# An antibody Fv against a CPXCG motif-containing cysteine-rich protein

A lysine set in a loop between an aspartate and a cysteine is the landmark of this site, and both chains of the antibody meet on it. The target is a CPXCG motif-containing cysteine-rich protein from Alteromonadaceae, and the binder is an antibody Fv. All structures here are modelled, so every effect on binding is a prediction and not a measurement.

Target sequence: MNATLEQEYLCPHCSHINAIELDTHREMYREKYTTCDKCGSHLEVVPADGIGEKINLIVSLASSDIALR

Starting design: VH: QVQLQQWGAGLLKPSETLSLTCAVYGGSYTNYSESWIRQPPGKGLEWIGEIFSNGNINYNPSLKSRVTMSVDTSKNQFSLKVSSVTAADTAVYFCAREEFGPEYSDVWGKGTTVTVSS VL: QSVLTQPPSASGTPGQRVSISCSGSSSNIGRNEVWWYQQLPGTAPKLLIFDNNKRPSGVPDRFSGSKSGTSASLAISGLRSEDEADYYCAAWDKSLSGSVFGTGTKVTVL

Co-folded model of the target and the binder:
Amino acid sequence: MNATLEQEYLCPHCSHINAIELDTHREMYREKYTTCDKCGSHLEVVPADGIGEKINLIVSLASSDIALR
Amino acid sequence: QVQLQQWGAGLLKPSETLSLTCAVYGGSYTNYSESWIRQPPGKGLEWIGEIFSNGNINYNPSLKSRVTMSVDTSKNQFSLKVSSVTAADTAVYFCAREEFGPEYSDVWGKGTTVTVSS
Amino acid sequence: QSVLTQPPSASGTPGQRVSISCSGSSSNIGRNEVWWYQQLPGTAPKLLIFDNNKRPSGVPDRFSGSKSGTSASLAISGLRSEDEADYYCAAWDKSLSGSVFGTGTKVTVL
Repeated sequence: MNATLEQEYLCPHCSHINAIELDTHREMYREKYTTCDKCGSHLEVVPADGIGEKINLIVSLASSDIALR
Repeated sequence: QVQLQQWGAGLLKPSETLSLTCAVYGGSYTNYSESWIRQPPGKGLEWIGEIFSNGNINYNPSLKSRVTMSVDTSKNQFSLKVSSVTAADTAVYFCAREEFGPEYSDVWGKGTTVTVSS
Repeated sequence: QSVLTQPPSASGTPGQRVSISCSGSSSNIGRNEVWWYQQLPGTAPKLLIFDNNKRPSGVPDRFSGSKSGTSASLAISGLRSEDEADYYCAAWDKSLSGSVFGTGTKVTVL
């Protein structure tokens, strides 16, 4: 029984579909920083509760200071 | 309403550098990408690379060592250079621009024929 | 090498439905959107379908796209003589960090 799930999201810059693996027990409501596979934009991804048992990903462009950490 | 005009030298000798330029008219969004695609005679399309408006560049791995793309924002132009050309680089070269606005758009130039002689 | 495989040709009579397959892998079609392009003889490619199944303004609804698993399909219903062209699929490939085109399909109207 694994605790990680792959979740898809759209890049807010270029609309490319990206994916992120989440540990749903440890990473909920914690910001993660990544980059878009296609356009290279720095992204902040926050997993949150969706409808039912689904995960909702809140995605935004990250500030340069945060993305560099 | 984006329009592209492209130009550059069409006849090259082996080992020369191919240089093409594409001018952008009517672009309206800050989120976009600009790309080059080529098509050898009688063959399919080959993606060369693209530059995003945030400055990120992706190149076709098989061409990356010989290809440079650049932008001149003051002239609304973007360019392609392919070094050390051979007969395998003979193709029609297209420029293209994608805009990631509320309505997605994808516009291509008319193409520039490049022939590498012997 | 090309990573998206299309049949080299397809044909139909006016009014028929023609389908073109595009076969890829998990690094491209399996996780990414598919575009379709129409290229009339002697012209630049023109976008026909984006995001798997969406039509740009001005593209007739007799063109439709779909995707399942690592494969995509373009369907042309009500085939007309002006549909005689080459058709290409395209997708982003994560492992190559680049876009890849299909091998192309020549559609002939009989």

Numbering is sequential along each chain, not by an antibody scheme, and binder residues are labelled heavy or light. The landmark is target Lys38, which lies against heavy Phe52 and light Trp92. Heavy Asn54, Asn56 and Asn58 hydrogen-bond to the backbone of its loop, while heavy Asn31 and Phe100 rest on a second loop, at target His13 and Cys14. Light Arg31 and Lys94 form salt bridges with target Glu6 and Asp37, respectively.

Each step applies an edit to the best design so far, called the incumbent.

## 1. Light W92Q

With glutamine replacing light Trp92 in CDR-L3, the design ranks lower than the incumbent. The tryptophan lies against target His16 and Lys38, whereas the variant cannot be placed reliably on the target. A flexible amide is probably a poor substitute for the broad face of an indole, and tryptophan stays.

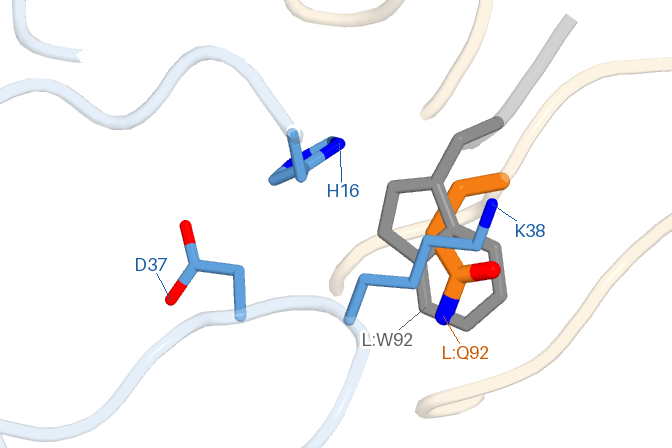
Light W92Q beside target His16, Asp37 and Lys38, with the old side chain gray, the new one orange and target residues blue. The close-ups each come from a single predicted structure, whose polar contacts are dashed; some don't hold up in repeat predictions, and the text doesn't count them.

## 2. Heavy F52L

Leucine in place of heavy Phe52, in CDR-H2, is predicted to be harmful. The phenyl ring covers target Lys38 and Cys39. The variant's pose is uncertain, so it is only an inference that a branched side chain fits this loop less well than a flat ring. The edit is dropped.

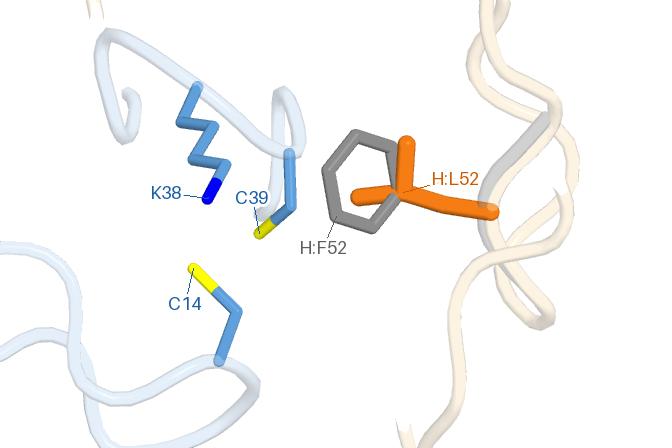
Heavy F52L, overlaid on the earlier design's pose, with target Cys14, Lys38 and Cys39.

## 3. Light E33F

Changing light Glu33 in CDR-L1 to phenylalanine gives a design predicted to bind far more tightly. The glutamate rests against target Ile17, and the phenylalanine keeps that contact while also reaching target Leu10. Both are nonpolar strand residues, so the gain plausibly comes from covering a hydrophobic patch and removing a charge that the patch cannot satisfy. This design becomes the incumbent.

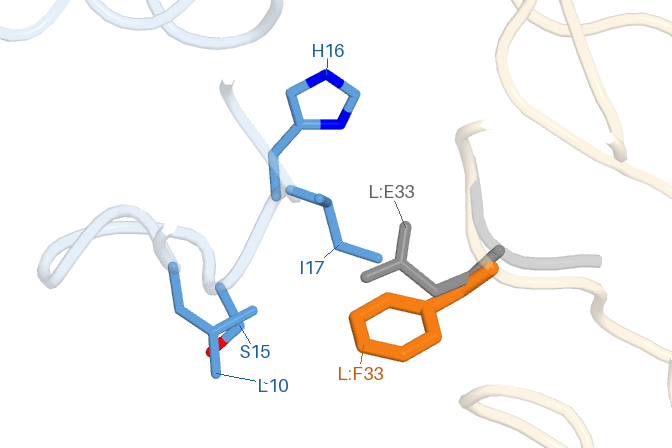
Light E33F with target Leu10, Ser15, His16 and Ile17.

## 4. Heavy N54D

Aspartate for heavy Asn54, in CDR-H2, underperforms in silico by a wide margin. The asparagine hydrogen-bonds to target Ser41 and to the backbone of target Cys39, while the variant has no dependable pose. Aspartate has nearly the same shape but carries a charge and cannot donate a hydrogen bond, which would suit it poorly to a backbone carbonyl. Asparagine is retained.

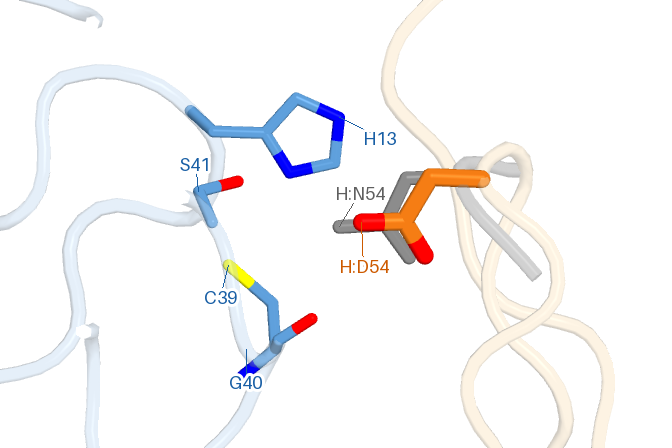
Heavy N54D, overlaid on the earlier design's pose, with target His13, Cys39, Gly40 and Ser41.

## 5. Heavy N56H

The design ranks higher when heavy Asn56, also in CDR-H2, becomes histidine. In the incumbent, the asparagine hydrogen-bonds to the backbone of target Lys38 and lies over target Cys39 and Gly40. Histidine does the same, so the contacts alone do not explain the gain, although its ring may sit more snugly on the loop. The edit is carried forward.

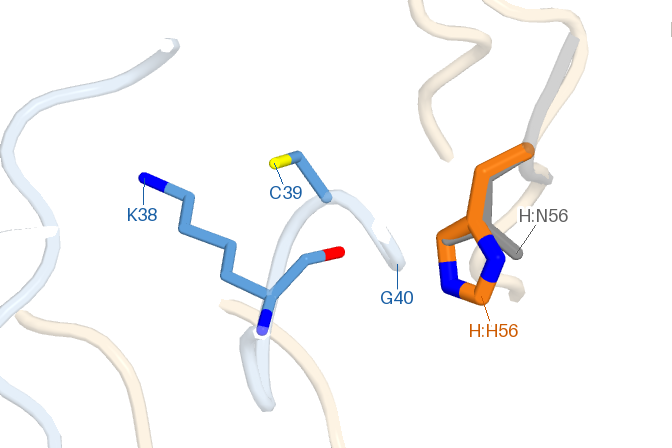
Heavy N56H with target Lys38, Cys39 and Gly40.

## 6. Heavy N31R

Arginine at heavy position 31, in CDR-H1, leaves the ranking about where it is. The incumbent's asparagine touches target His13 and hydrogen-bonds to it. Arginine still leans on that histidine but bonds to the backbone of target Pro12 instead. The exchange appears to be an even one, and the incumbent stands.

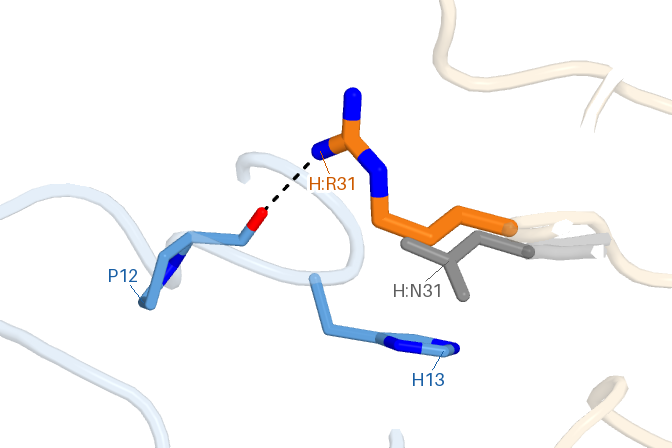
Heavy N31R with target Pro12 and His13.

## 7. Heavy Y29S

Shrinking heavy Tyr29 in CDR-H1 to serine is predicted to be harmless, though no help. Neither side chain makes lasting contact with the target, which is probably why so large a change in size matters so little. The edit is not adopted.

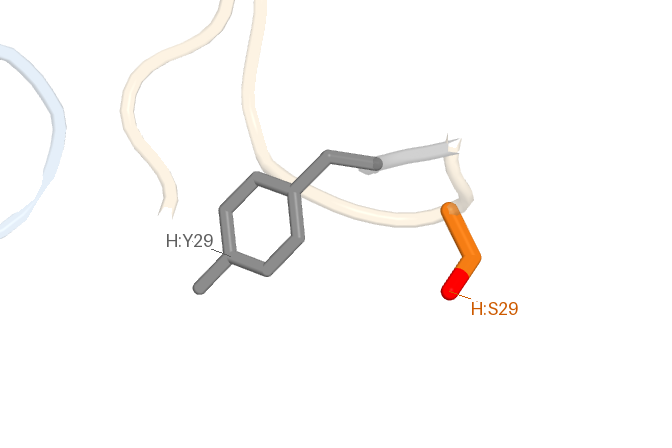
Heavy Y29S, with no target residue near enough to be drawn.

## 8. Heavy H56Y

A design with tyrosine in place of heavy His56 is expected to be a weaker binder. Tyrosine lies against target Lys38, Cys39 and Gly40 but lacks the hydrogen bond to the Lys38 backbone that histidine and asparagine both make. This suggests that a ring is useful here only if it also holds a polar atom in the right place. Histidine stays.

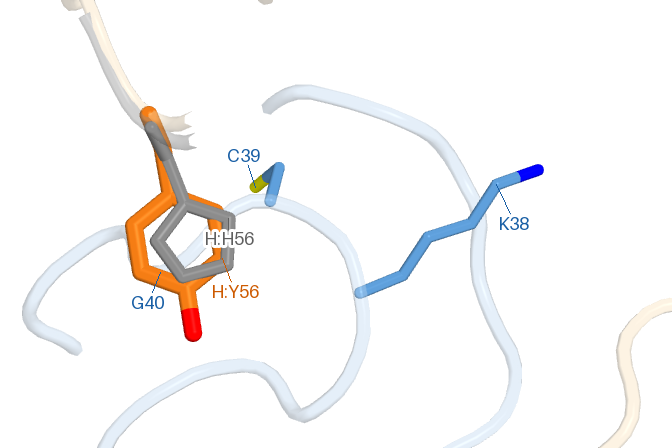
Heavy H56Y with target Lys38, Cys39 and Gly40.

## 9. Heavy Y32F

Phenylalanine for heavy Tyr32, in CDR-H1, ranks about level with the incumbent. The tyrosine only grazes target His13, and without the hydroxyl no persistent contact remains. That glancing touch seems to contribute little, and the incumbent is unchanged.

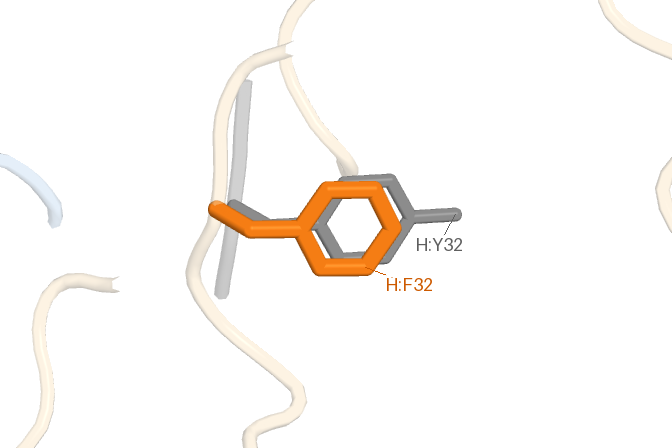
Heavy Y32F, with no target residue within drawing range.

## 10. Light G98A

Turning light Gly98 in CDR-L3 into alanine makes no appreciable difference in silico. Neither residue engages the target consistently. The loop apparently has room for a methyl group but gains nothing from it, so glycine is kept.

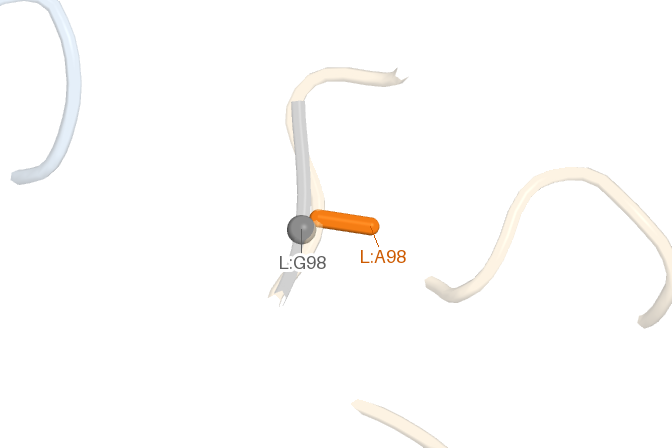
Light G98A, with no target residue close enough to appear.

## 11. Heavy S53Y

With tyrosine replacing heavy Ser53 in CDR-H2, the Fv is predicted to bind more weakly. Serine scarcely reaches target His13, whereas tyrosine presses against it and hydrogen-bonds to both it and target Ser41. Meanwhile, heavy Asn54 loses its own bond to that serine. The bulky ring may win its contacts at the expense of a better-placed neighbour, and the edit is set aside.

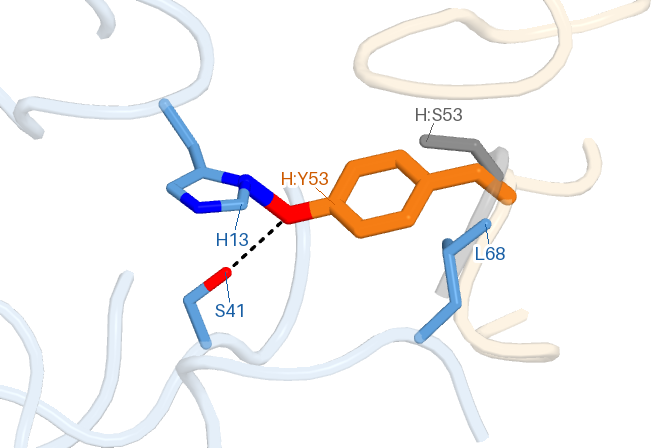
Heavy S53Y with target His13, Ser41 and Leu68.

## 12. Light W92T

Threonine at light position 92 ranks far lower than the incumbent's tryptophan. The indole spans target His16 and Lys38, and no trustworthy pose emerges for the variant. A short, branched side chain presumably cannot cover the same ground, a reading that agrees with the result for glutamine. Tryptophan remains.

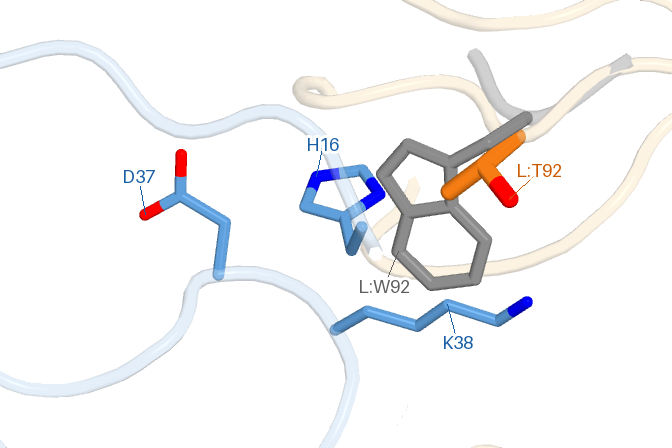
Light W92T with target His16, Asp37 and Lys38.

## 13. Heavy N31H

When heavy Asn31 becomes histidine, the design is expected to bind about as well as before. Histidine stays against target His13 but gives up the asparagine's hydrogen bond to it. Taken with the arginine variant, this implies that the bond is worth little and the position is tolerant. The incumbent keeps its asparagine.

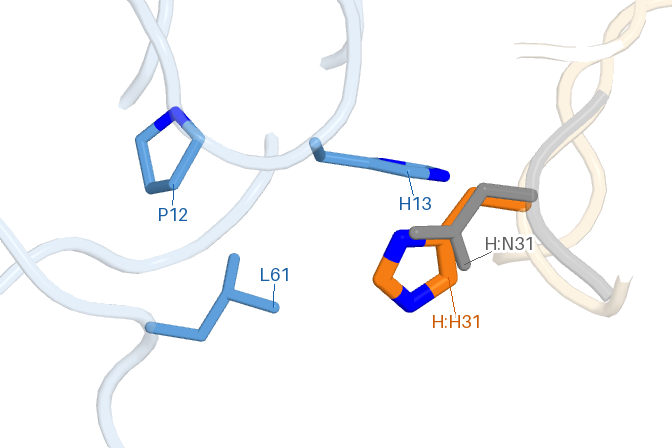
Heavy N31H with target Pro12, His13 and Leu61.

## 14. Heavy S53D

Aspartate in place of heavy Ser53 outperforms the incumbent in silico. A marginal contact with target His13 becomes a hydrogen bond, and heavy Asn54 keeps the bond to target Ser41 that it loses beside tyrosine. A carboxylate is a good partner for an imidazole NH, and this one is probably compact enough to leave its neighbour undisturbed. The variant takes over as incumbent.

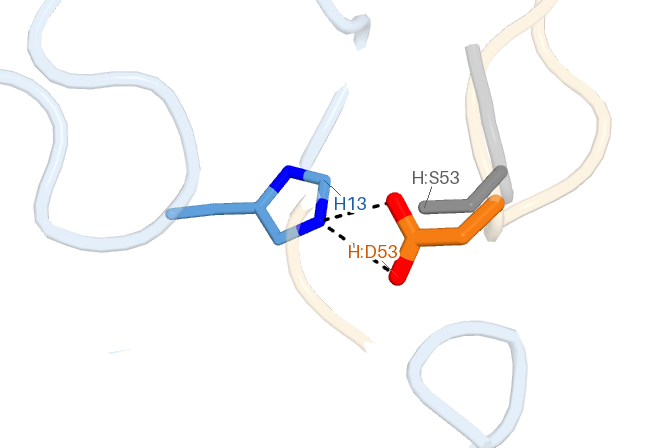
Heavy S53D with target His13.

## 15. Heavy N54Y

Exchanging heavy Asn54 for tyrosine is predicted to be harmful. Like asparagine, tyrosine hydrogen-bonds to target Ser41 and the Cys39 backbone. It also bonds to the backbone of target Gly40 and Ser41, and lies against those residues and target His13. These richer contacts do not account for the loss, though fitting a large ring into an amide's place may carry a cost. The edit is rejected.

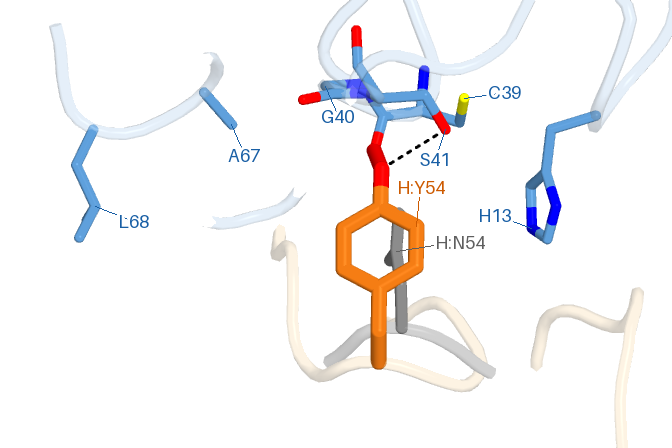
Heavy N54Y with target His13, Cys39, Gly40, Ser41, Ala67 and Leu68.

## 16. Light W92H

Histidine for light Trp92 yields a design predicted to bind more weakly. It touches the same target residues, His16 and Lys38, but with a smaller ring. Since glutamine and threonine also fall short, the breadth of the indole is the likeliest reason for its advantage. Tryptophan holds its place.

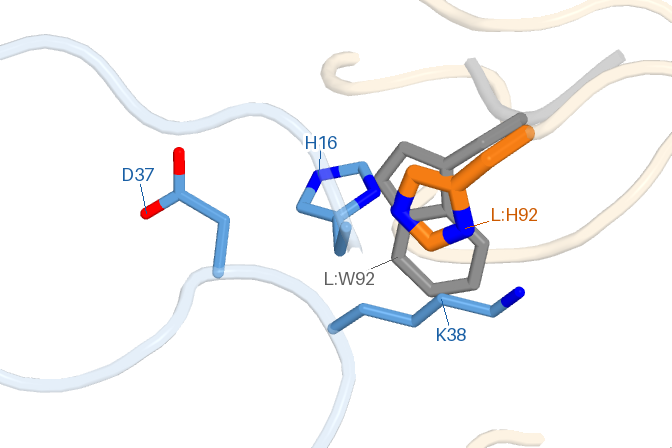
Light W92H with target His16, Asp37 and Lys38.

## 17. Heavy F100L

Leucine replacing heavy Phe100, in CDR-H3, performs on a par with the incumbent in silico. Either side chain rests on target Cys14, which suggests that nonpolar contact is enough here without an aromatic ring. Heavy Asn31 no longer sits against target His13 in the variant, at no evident cost. Phenylalanine is kept.

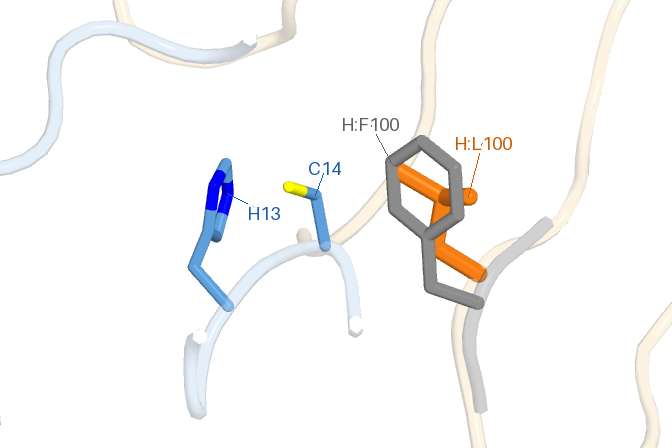
Heavy F100L with target His13 and Cys14.

## The final design

The best design of the series is the incumbent from step 14, which carries light E33F, heavy N56H and heavy S53D. It ranks far higher than the starting design, and its interface is predicted with moderate confidence.

Final design: VH: QVQLQQWGAGLLKPSETLSLTCAVYGGSYTNYSESWIRQPPGKGLEWIGEIFDNGHINYNPSLKSRVTMSVDTSKNQFSLKVSSVTAADTAVYFCAREEFGPEYSDVWGKGTTVTVSS VL: QSVLTQPPSASGTPGQRVSISCSGSSSNIGRNFVWWYQQLPGTAPKLLIFDNNKRPSGVPDRFSGSKSGTSASLAISGLRSEDEADYYCAAWDKSLSGSVFGTGTKVTVL

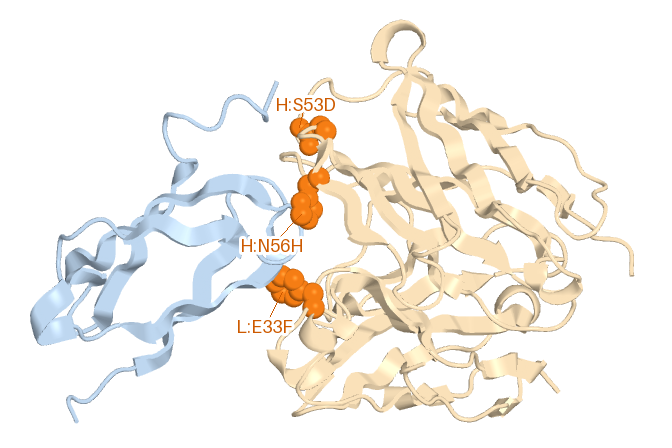
The whole final complex, with the target pale blue, the binder pale orange and the side chains that differ from the start as orange spheres.

## What this target wants from a binder

The predictions favor broad aromatic faces around target Lys38: tryptophan at light 92 and phenylalanine at heavy 52. They also strongly favor phenylalanine over glutamate at light 33, facing the hydrophobic patch of target Leu10 and Ile17.

Along target Lys38 to Ser41, they favor compact side chains that hydrogen-bond to the backbone, namely asparagine at heavy 54 and histidine at heavy 56. Beside these, aspartate at heavy 53 suits target His13. The backbone bond from heavy Asn58 and the salt bridges from light Arg31 and Lys94 persist in the final model, but no step tests their worth.

There is more latitude at heavy 31, and at heavy 100, where leucine serves about as well as phenylalanine. Heavy 29, heavy 32 and light 98 have little or no contact with the target and tolerate the edits tried.

The predictions argue against smaller side chains at light 92, leucine at heavy 52 and aspartate at heavy 54, even though the same acid is favored one position earlier. They also disfavor tyrosine at heavy 53, 54 or 56, where touching more of the target does not bring tighter predicted binding.